# Shaping an antibody interface against a halobacterial MoaD protein

The target was a MoaD family protein from Halobacteria, possibly a single domain of it.

Target sequence: MEIECVFFGPIQEATGTKATALTIEPGTTVAELITDLTAEYEGLEERLLTDSGEIRDSLVFTVNKRHIRHLEGEATELSDGDTVRITTSIQGG

The binder was an antibody Fv, with each chain numbered sequentially.

Starting heavy and light chains: VH: QVQLKESGPGLVAPSQSLSITCTVSGFSITSYNGNWVRQPPEKGLEWLGMISRGGVTSYNSALKSRLSITKDNSKSQVFLKMNSLQTDDTARYYCAMSTPFGVDYYWGQGTLVTVSA VL: NIMMTQSPSSLAVSAGEKVTMSCKSSQSLFERSIDSDLLAWYQQKPGQSPKLLIYWAENRISGVPDRFTGSGSGTDFTLTINSVQTEDLAVYYCHQTYIGQTFGGGTKLEIK

The predicted pose of the binder on its target:
């Protein structure tokens, strides 16, 4: 199945692109997507994850305009045609 | 699990300063923006200001000259100082923790501050 | 400063009726990086702290009944309660977080 990832700010800088389409297996979670993205883009891991491997609290990670904080977090399952947006807020608010 | 508790003076004389402490448990305040909001009796909510996760302050422009917001990450505390109180500053004062872009807000129960001669 | 204007200031309805309330901002609240408007709706029941119902104009917080619907974009926003329940007696506030933060004046909902 296919999804679109859209990147903003420091995340876009780390990937070098505004958006990319990904082919993923049915039942892929946000956690698995992060693994795929960090394997594809050097330097992205430190932007997305803490030293303990958790998603940084500064991250705005959405599936179809809904923040994963209000879905299943890292366990949120992706569906065909989903749009994933990833950015971080600038320190200072 | 997250708990916010405001501690303030209760009663303040006019022209004096107000100091309120918000103590946060259940998470690190370095992950959230610390906000102060007040509500006069039987009136609406008024945002006073915030201190961001990274320590940058932002204030309601109408009140900015009287406000100072600080925090102590090691004590999990956020502080409000407000100068030159008048009787119309009587309100319930809330601290609230917010995430970036306003995706979530956690509120304390608020503390009543009465400004009376 | 972004001004937020809510209307009506109060209304009274019977349980089961549909309620619509308006929130208007003095400038657009649209944030491109999230493709959404930075507008929230709060419920404040008597004697309680505010409770977030809706974030980014239309997204319900987990546990909020689906009778609550947020809509609108740009400068014009609406909260709809499709079948009002007696426990919905509260004041409803809109809240912008695009530049600084501003609450609307509130809409008081009473149940006849």
């Amino acid at each position: 199945m296919e999804i679109e990832c859209v990147f903003f700010g420091p995340i876009q800088e780390a990937t070098g692109t505004k958006a990319t389409a990904l082919t993923i297996e049915p039942g892929t979670t946000v956690a698995e997507l992060i693994t795929d993205l960090t394997a594809e883009y050097e330097g992205l891991e430190e932007r997305l994850l803490t030293d303990s491997g958790e998603i940084r609290d500064s991250l705005v990670f959405t599936v179809n305009k809904r923040h994963i904080r209000h879905l299943e977090g890292e366990a949120t399952e992706l569906s065909d045609g989903d749009t994933v947006r990833i950015t971080t807020s600038i320190q200072g608010g | 699990q997250v708990q916010l508790k405001e501690s303030g003076p209760g009663l303040v004389a006019p022209s004096q300063s107000l100091s309120i402490t918000c103590t946060v448990s259940g998470f690190s305040i370095t992950s959230y923006n610390g906000n102060w909001v007040r509500q006069p009796p039987e009136k609406g909510l008024e945002w006073l200001g915030m201190i961001s996760r990274g320590g940058v302050t932002s204030y309601n422009s109408a009140l900015k000259s009287r406000l100072s917001i600080t925090k102590d990450n090691s004590k999990s505390q956020v502080f409000l100082k407000m100068n030159s109180l008048q009787t119309d500053d009587t309100a319930r004062y809330y601290c609230a923790m917010s995430t970036p872009f306003g995706v979530d807000y956690y509120w304390g129960q608020g503390t009543l501050v009465t400004v009376s001669a | 400063n972004i001004m937020m204007t809510q209307s009506p200031s109060s209304l009274a309805v019977s349980a089961g009726e549909k309620v619509t309330m308006s929130c208007k901002s003095s400038q657009s609240l649209f944030e491109r990086s999230i493709d959404s408007d930075l507008l929230a709706w709060y419920q404040q029941k008597p004697g309680q702290s505010p409770k977030l119902l809706i974030y980014w104009a239309e997204n319900r917080i987990s546990g909020v009944p689906d009778r609550f619907t947020g809509s609108g974009s740009g400068t014009d926003f609406t909260l709809t309660i499709n079948s009002v329940q007696t426990e919905d007696l509260a004041v409803y506030y809109c809240h912008q977080t695009y530049i600084g933060q501003t609450f609307g004046g509130g809409t008081k909902l009473e149940i006849k």

The target's site combined strand residues, including Phe8, Val60, Thr62 and Arg85, with a basic stretch running from Lys65, Arg66 and His67 in a loop to Arg69 and His70 in a helix. All structures and binding effects here came from computer prediction, and none was measured. Each round was compared with the baseline, the best design up to that point.

## Heavy CDR3 and its neighbours

Round 1 combined heavy p.Val103Thr with light p.Tyr55Asn, and predicted affinity fell sharply. Val103 had rested against the target's His67 and Arg69, while Tyr55 had touched His67 and His70 and hydrogen-bonded to the His67 backbone. Both replacements reduced nonpolar surface there, but the variant had no reliable pose, and neither could be blamed individually.

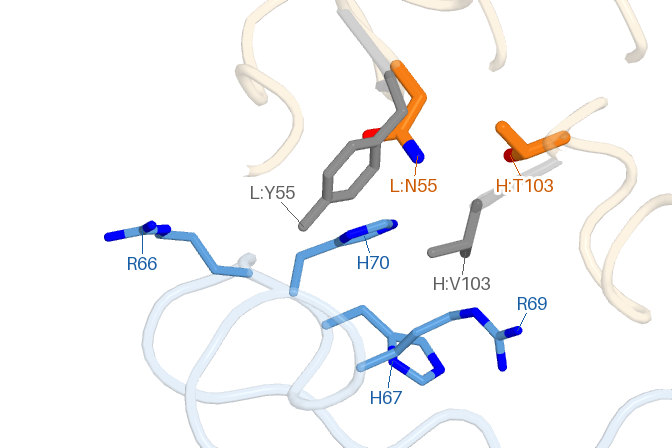
Heavy p.Val103Thr and light p.Tyr55Asn are laid onto the earlier pose near His67, Arg69 and His70, with old side chains gray, new ones orange and target residues blue. Each close-up shows one of several predicted models, with close polar atoms joined by dashes; the text goes by what most predictions agree on, which may be fewer bonds.

In round 2, heavy p.Phe101Gln and light p.Asp35Leu made the modelled interaction much weaker. Phe101 had lain against the target's Val60 and Ser89, and Asp35 had formed salt bridges with Lys65 and Arg85. The pair removed both an aromatic ring and a complementary charge, and the complex could not be modelled with confidence.

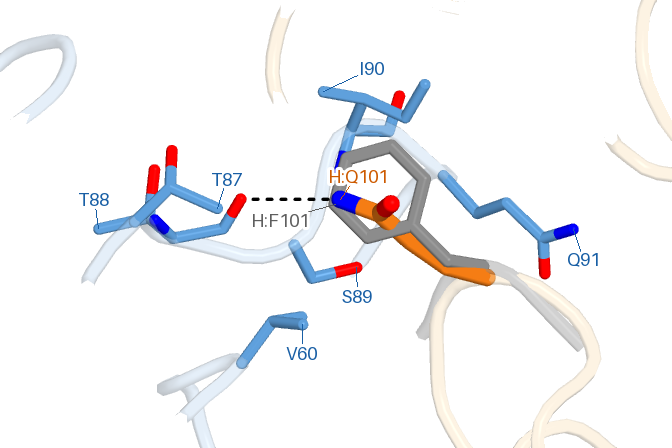
Heavy p.Phe101Gln is shown near target Val60 and Ser89.

Heavy p.Tyr32Glu and p.Asp104Trp, tried in round 3, were predicted to impair binding severely. Tyr32 had only grazed the target's Arg69, whereas Asp104 had formed a salt bridge with it and touched His70. Trading that acid for a bulky ring was a plausible cause, though the changes came together and the pose was uncertain.

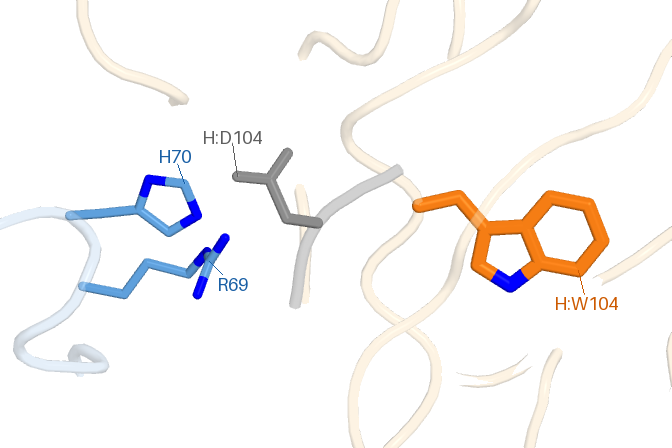
Heavy p.Asp104Trp is laid onto the earlier pose beside target Arg69 and His70.

## Heavy CDR2 and CDR3

Round 4 introduced heavy p.Arg53Ile, and the modelled interface improved. Arg53 had touched the target's Ser58 and hydrogen-bonded to Ser89. Ile53 made no consistent contact, although heavy Thr99 now met Arg69. Shedding a long, positive side chain near a basic site may have been worth more than the hydrogen bond. This design became the baseline.

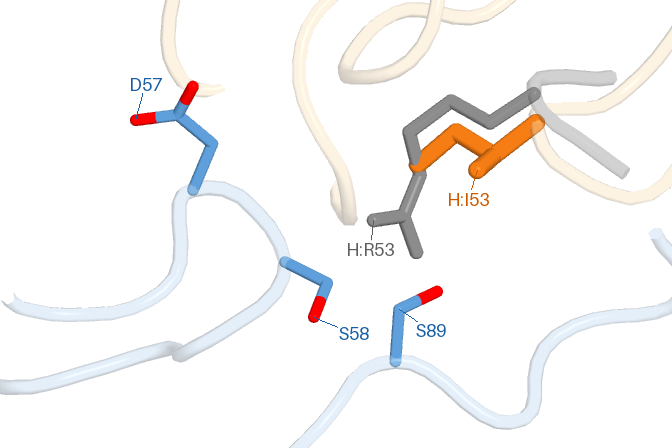
Heavy p.Arg53Ile is shown with target Asp57, Ser58 and Ser89.

With heavy p.Thr99Leu and p.Phe101Met in round 5, predicted affinity rose. Leu99 kept the contact with the target's Arg69, though heavy Val103 lost its own. Met101 stayed on Val60 and exchanged Ser89 for Gly93, while light Trp56 reached His67 and light Ser33 reached Thr87. Flexible methionine may have let the surfaces settle together, but its share was not isolated. Both changes were carried forward.

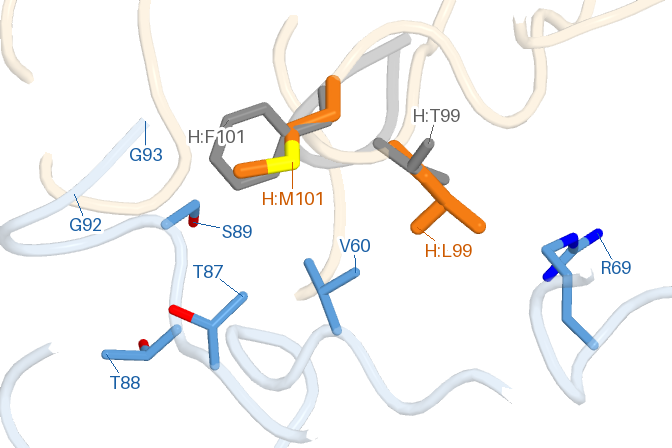
Heavy p.Phe101Met and p.Thr99Leu are shown with target Val60, Arg69, Ser89 and Gly93.

Round 6's heavy p.Leu99Gly was expected to enhance affinity. Glycine hardly reached the target's Arg69, but heavy Val103 regained that contact and heavy Pro100 met Val60. Heavy Asp104 lost its close packing while keeping its salt bridge, and heavy Tyr106 lost its hydrogen bond to Arg69. Glycine's backbone freedom perhaps helped seat the loop. The baseline now held heavy Ile53, Gly99 and Met101.

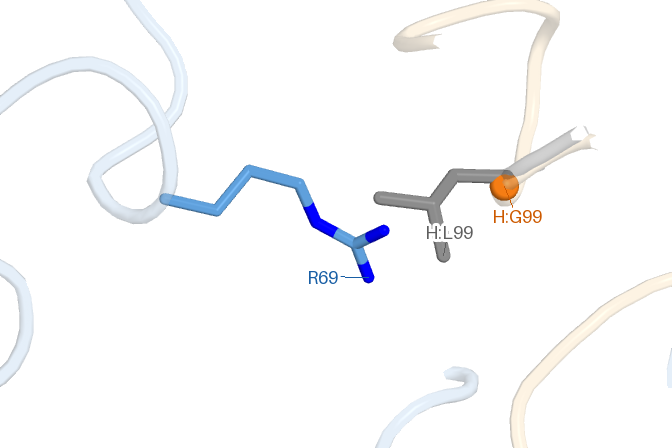
Heavy p.Leu99Gly is shown beside target Arg69.

## In and around light CDR2

Round 7 paired heavy p.Met50His with light p.Trp56Asn, and the modelled interface deteriorated badly. Heavy position 50 was marginal before and after. Trp56, however, had spanned the target's Val60, Thr62, Lys65 and His67, whereas Asn56 merely brushed Lys65. Heavy Val103 also lost its contacts. Removing the broad indole ring was the likelier cause, though it was not tested alone.

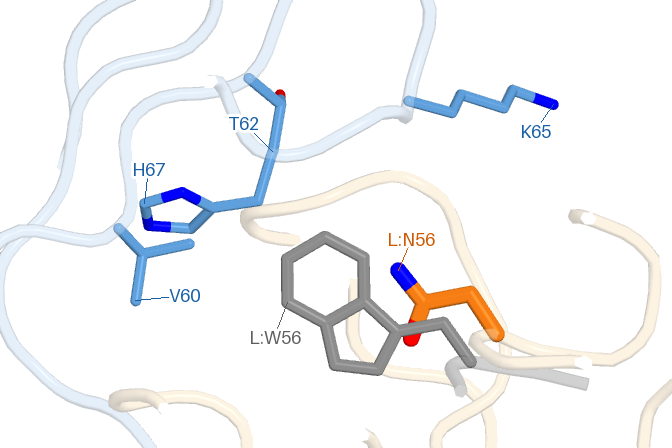
Light p.Trp56Asn is shown with target Val60, Thr62, Lys65 and His67.

Light p.Tyr55Ala, a framework change in round 8, was expected to reduce affinity. Alanine could neither hydrogen-bond to the target's His67 backbone nor reach His70, and light Ile61 lost contact with His70 too.

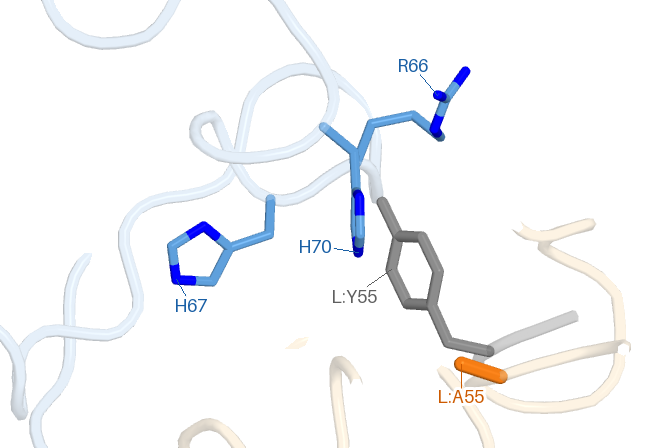
Light p.Tyr55Ala is shown with target Arg66, His67 and His70.

Round 9 tried light p.Tyr55Phe, and predicted affinity dropped steeply. The ring still lay against the target's His70, but without a hydroxyl it could not bond to His67. Light Asn59 lost its bond to the Lys65 backbone and light Ile61 left His70, although heavy Asp104 gained a bond there. The hydroxyl seemed to position this whole region. The contacts did not fully explain why alanine had cost less.

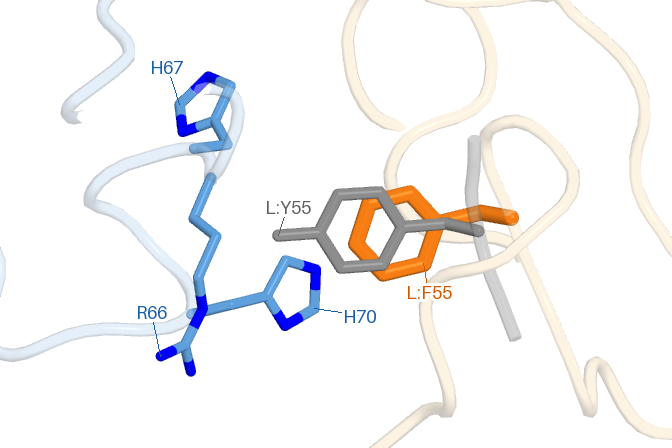
Light p.Tyr55Phe is shown with target Arg66, His67 and His70.

In round 10, light p.Ile61Gln was predicted to impair binding greatly. Nonpolar contact with the target's His70 gave way to hydrogen bonds from Gln61 and heavy Asp104, while light Tyr55 lost its bond to His67. Exposed hydrogen bonds compete with water, and these apparently could not replace the earlier arrangement.

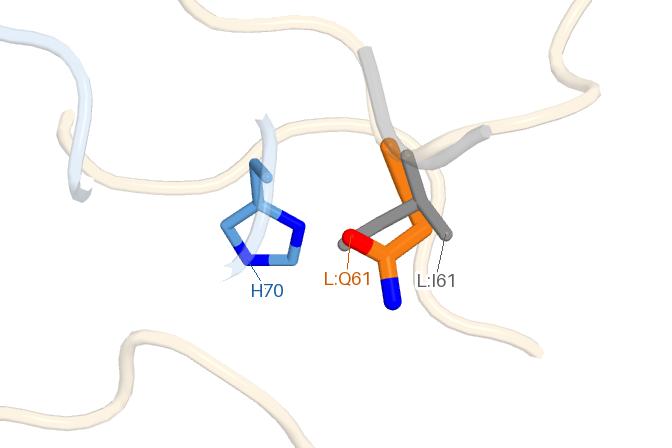
Light p.Ile61Gln is shown beside target His70.

## Light CDR1 and sites across both chains

Heavy p.Asp104Pro and light p.Arg32Glu made the modelled interaction far weaker in round 11. Glu32 turned a like-charge encounter with the target's Lys18 into a salt bridge, but Pro104 gave up the bridge to Arg69. Despite new contacts elsewhere, heavy Pro100 and Met101 left Val60, and heavy Val103 left His67. Proline may have distorted heavy CDR3, leaving the value of Glu32 alone unknown.

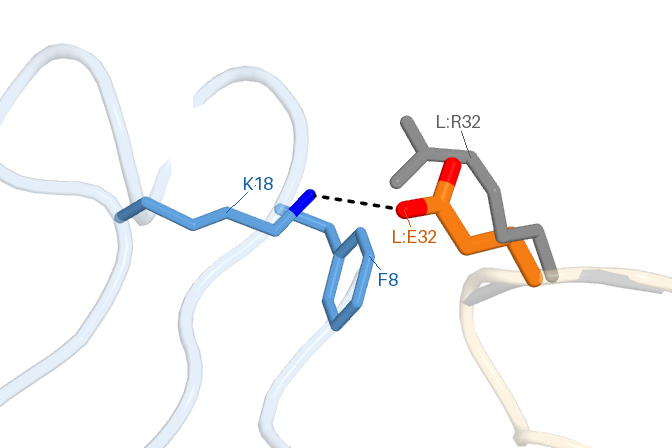
Light p.Arg32Glu is shown with target Phe8 and Lys18.

Round 12 brought heavy p.Ser52Thr and light p.Ser33Glu, with predicted affinity essentially unchanged. Thr52 gained contact with the target's Gly92. Glu33 stayed on Phe8 and Thr87, adding a hydrogen bond to Thr87 and a backbone bond to Arg85. Light Asp35 lost its salt bridge to Arg85, perhaps cancelling the gains. Neither change was kept.

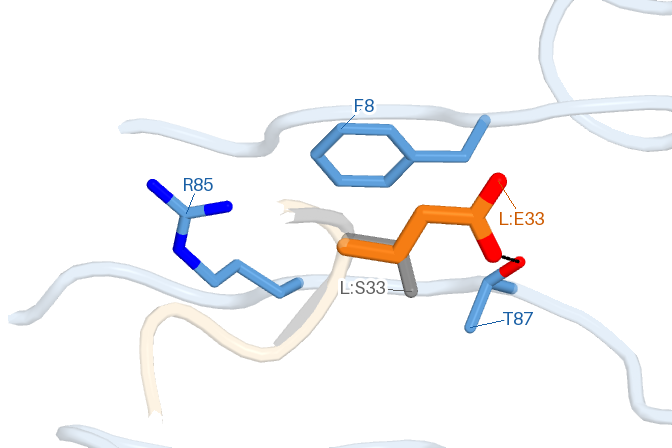
Light p.Ser33Glu is shown with target Phe8, Arg85 and Thr87.

After heavy p.Met101Ser and p.Val103Ala in round 13, the modelled interface deteriorated. Ser101 abandoned the target's Val60 for hydrogen bonds to the Ile90 and Gly93 backbones. Ala103 retained His67 and the backbone bond to His70 but lost Arg69. Polar contacts with the target's tail seemed a poor substitute for nonpolar packing.

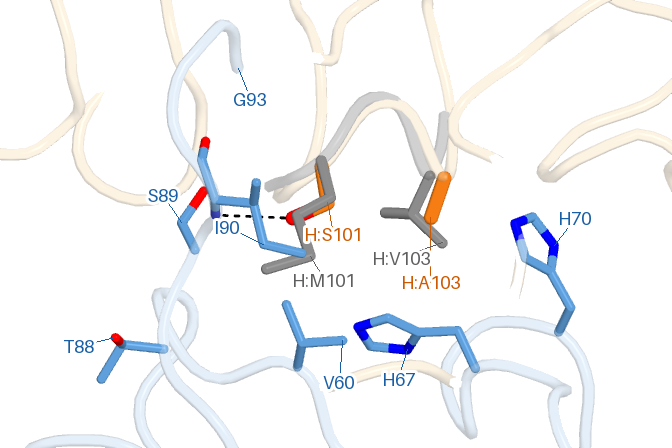
Heavy p.Met101Ser and p.Val103Ala are shown with target Val60, His67, His70, Ile90 and Gly93.

Heavy p.Ile53Asn made little difference to predicted binding in round 14 and was not adopted. Isoleucine had skimmed the target's Asp57 and Ser58, and asparagine skimmed only Asp57. This suggested that round 4's benefit came from removing arginine.

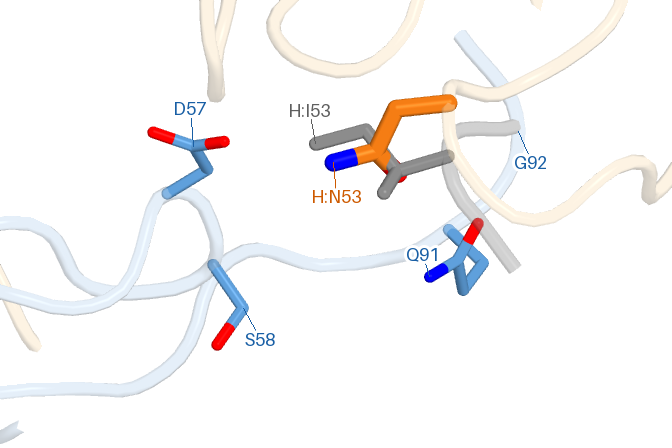
Heavy p.Ile53Asn is shown near target Asp57 and Ser58.

Round 15 tested light p.Tyr55Trp, which was expected to reduce affinity markedly. The larger ring touched the target's Arg66, His67 and His70 but lacked tyrosine's backbone hydrogen bond. As with phenylalanine, light Asn59 and Ile61 lost their contacts, so aromatic surface alone appeared insufficient.

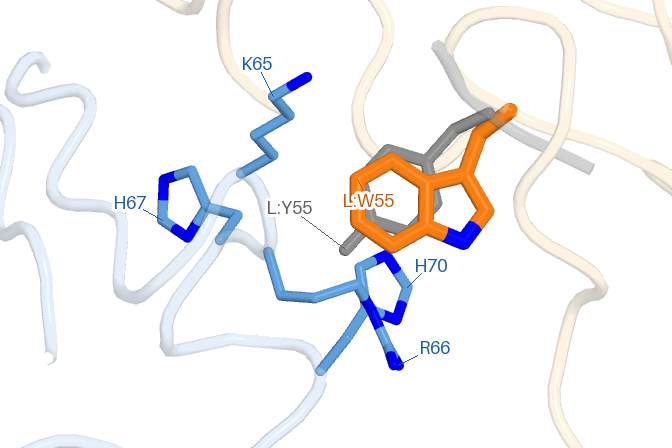
Light p.Tyr55Trp is shown with target Lys65, Arg66, His67 and His70.

With light p.Ile34Val in round 16, the modelled interaction held steady. Both side chains only brushed the target around Val60, Lys65 and Arg85, so a single carbon probably mattered little. The baseline stood.

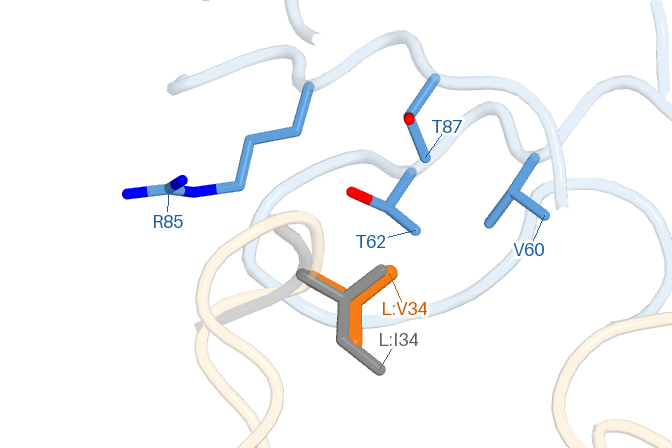
Light p.Ile34Val is shown with target Val60, Thr62, Arg85 and Thr87.

In round 17, light p.Ser33His left predicted affinity about level and was not retained. Like glutamate, histidine kept the target's Phe8 and Thr87 and added bonds to Thr87 and Arg85, while light Asp35 lost its Arg85 salt bridge. Again, the exchange seemed to balance out.

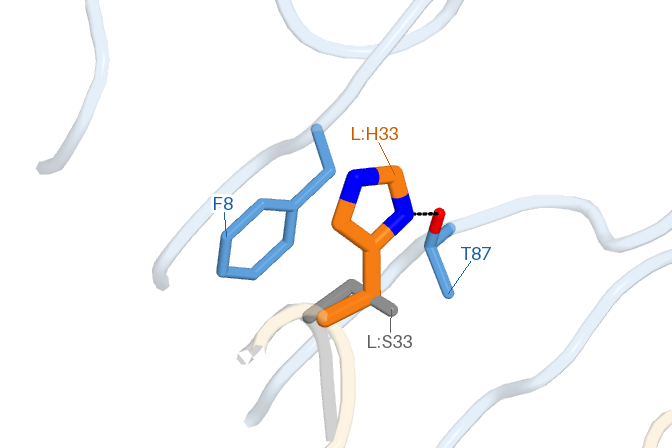
Light p.Ser33His is shown with target Phe8 and Thr87.

## The whole interface

The best design came from round 6. It differed from the start by heavy p.Arg53Ile, p.Thr99Gly and p.Phe101Met, and had a confidently modelled interface and much higher predicted affinity.

Final heavy and light chains: VH: QVQLKESGPGLVAPSQSLSITCTVSGFSITSYNGNWVRQPPEKGLEWLGMISIGGVTSYNSALKSRLSITKDNSKSQVFLKMNSLQTDDTARYYCAMSGPMGVDYYWGQGTLVTVSA VL: NIMMTQSPSSLAVSAGEKVTMSCKSSQSLFERSIDSDLLAWYQQKPGQSPKLLIYWAENRISGVPDRFTGSGSGTDFTLTINSVQTEDLAVYYCHQTYIGQTFGGGTKLEIK

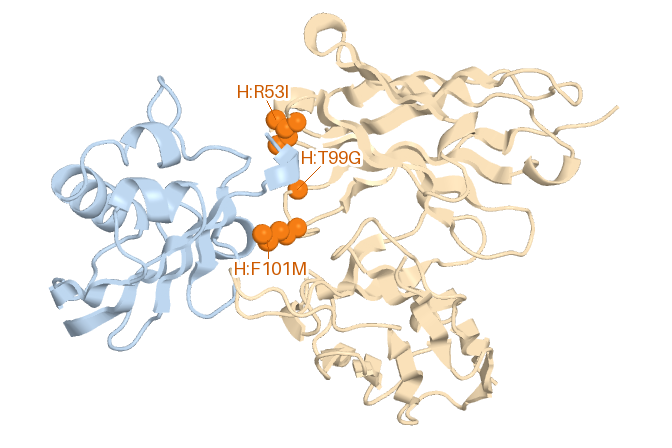
The final complex shows the target in pale blue, the binder in pale orange and side chains differing from the start as orange spheres.

The predictions favored tyrosine at light 55, bonding to the target's His67 backbone, and nonpolar isoleucine at light 61 against His70. They also favored glycine at heavy 99 and a neutral residue in place of arginine at heavy 53.

Paired changes gave less direct support for a broad aromatic at light 56, nonpolar side chains at heavy 101 and 103 over the target's Val60, His67 and Arg69, and acids at heavy 104 and light 35 facing Arg69 and Lys65. Light 33 and 34 tolerated the substitutions tried.

Above all, the predictions argued against replacing light Tyr55, even with another aromatic, and against trading nonpolar packing for extra hydrogen bonds.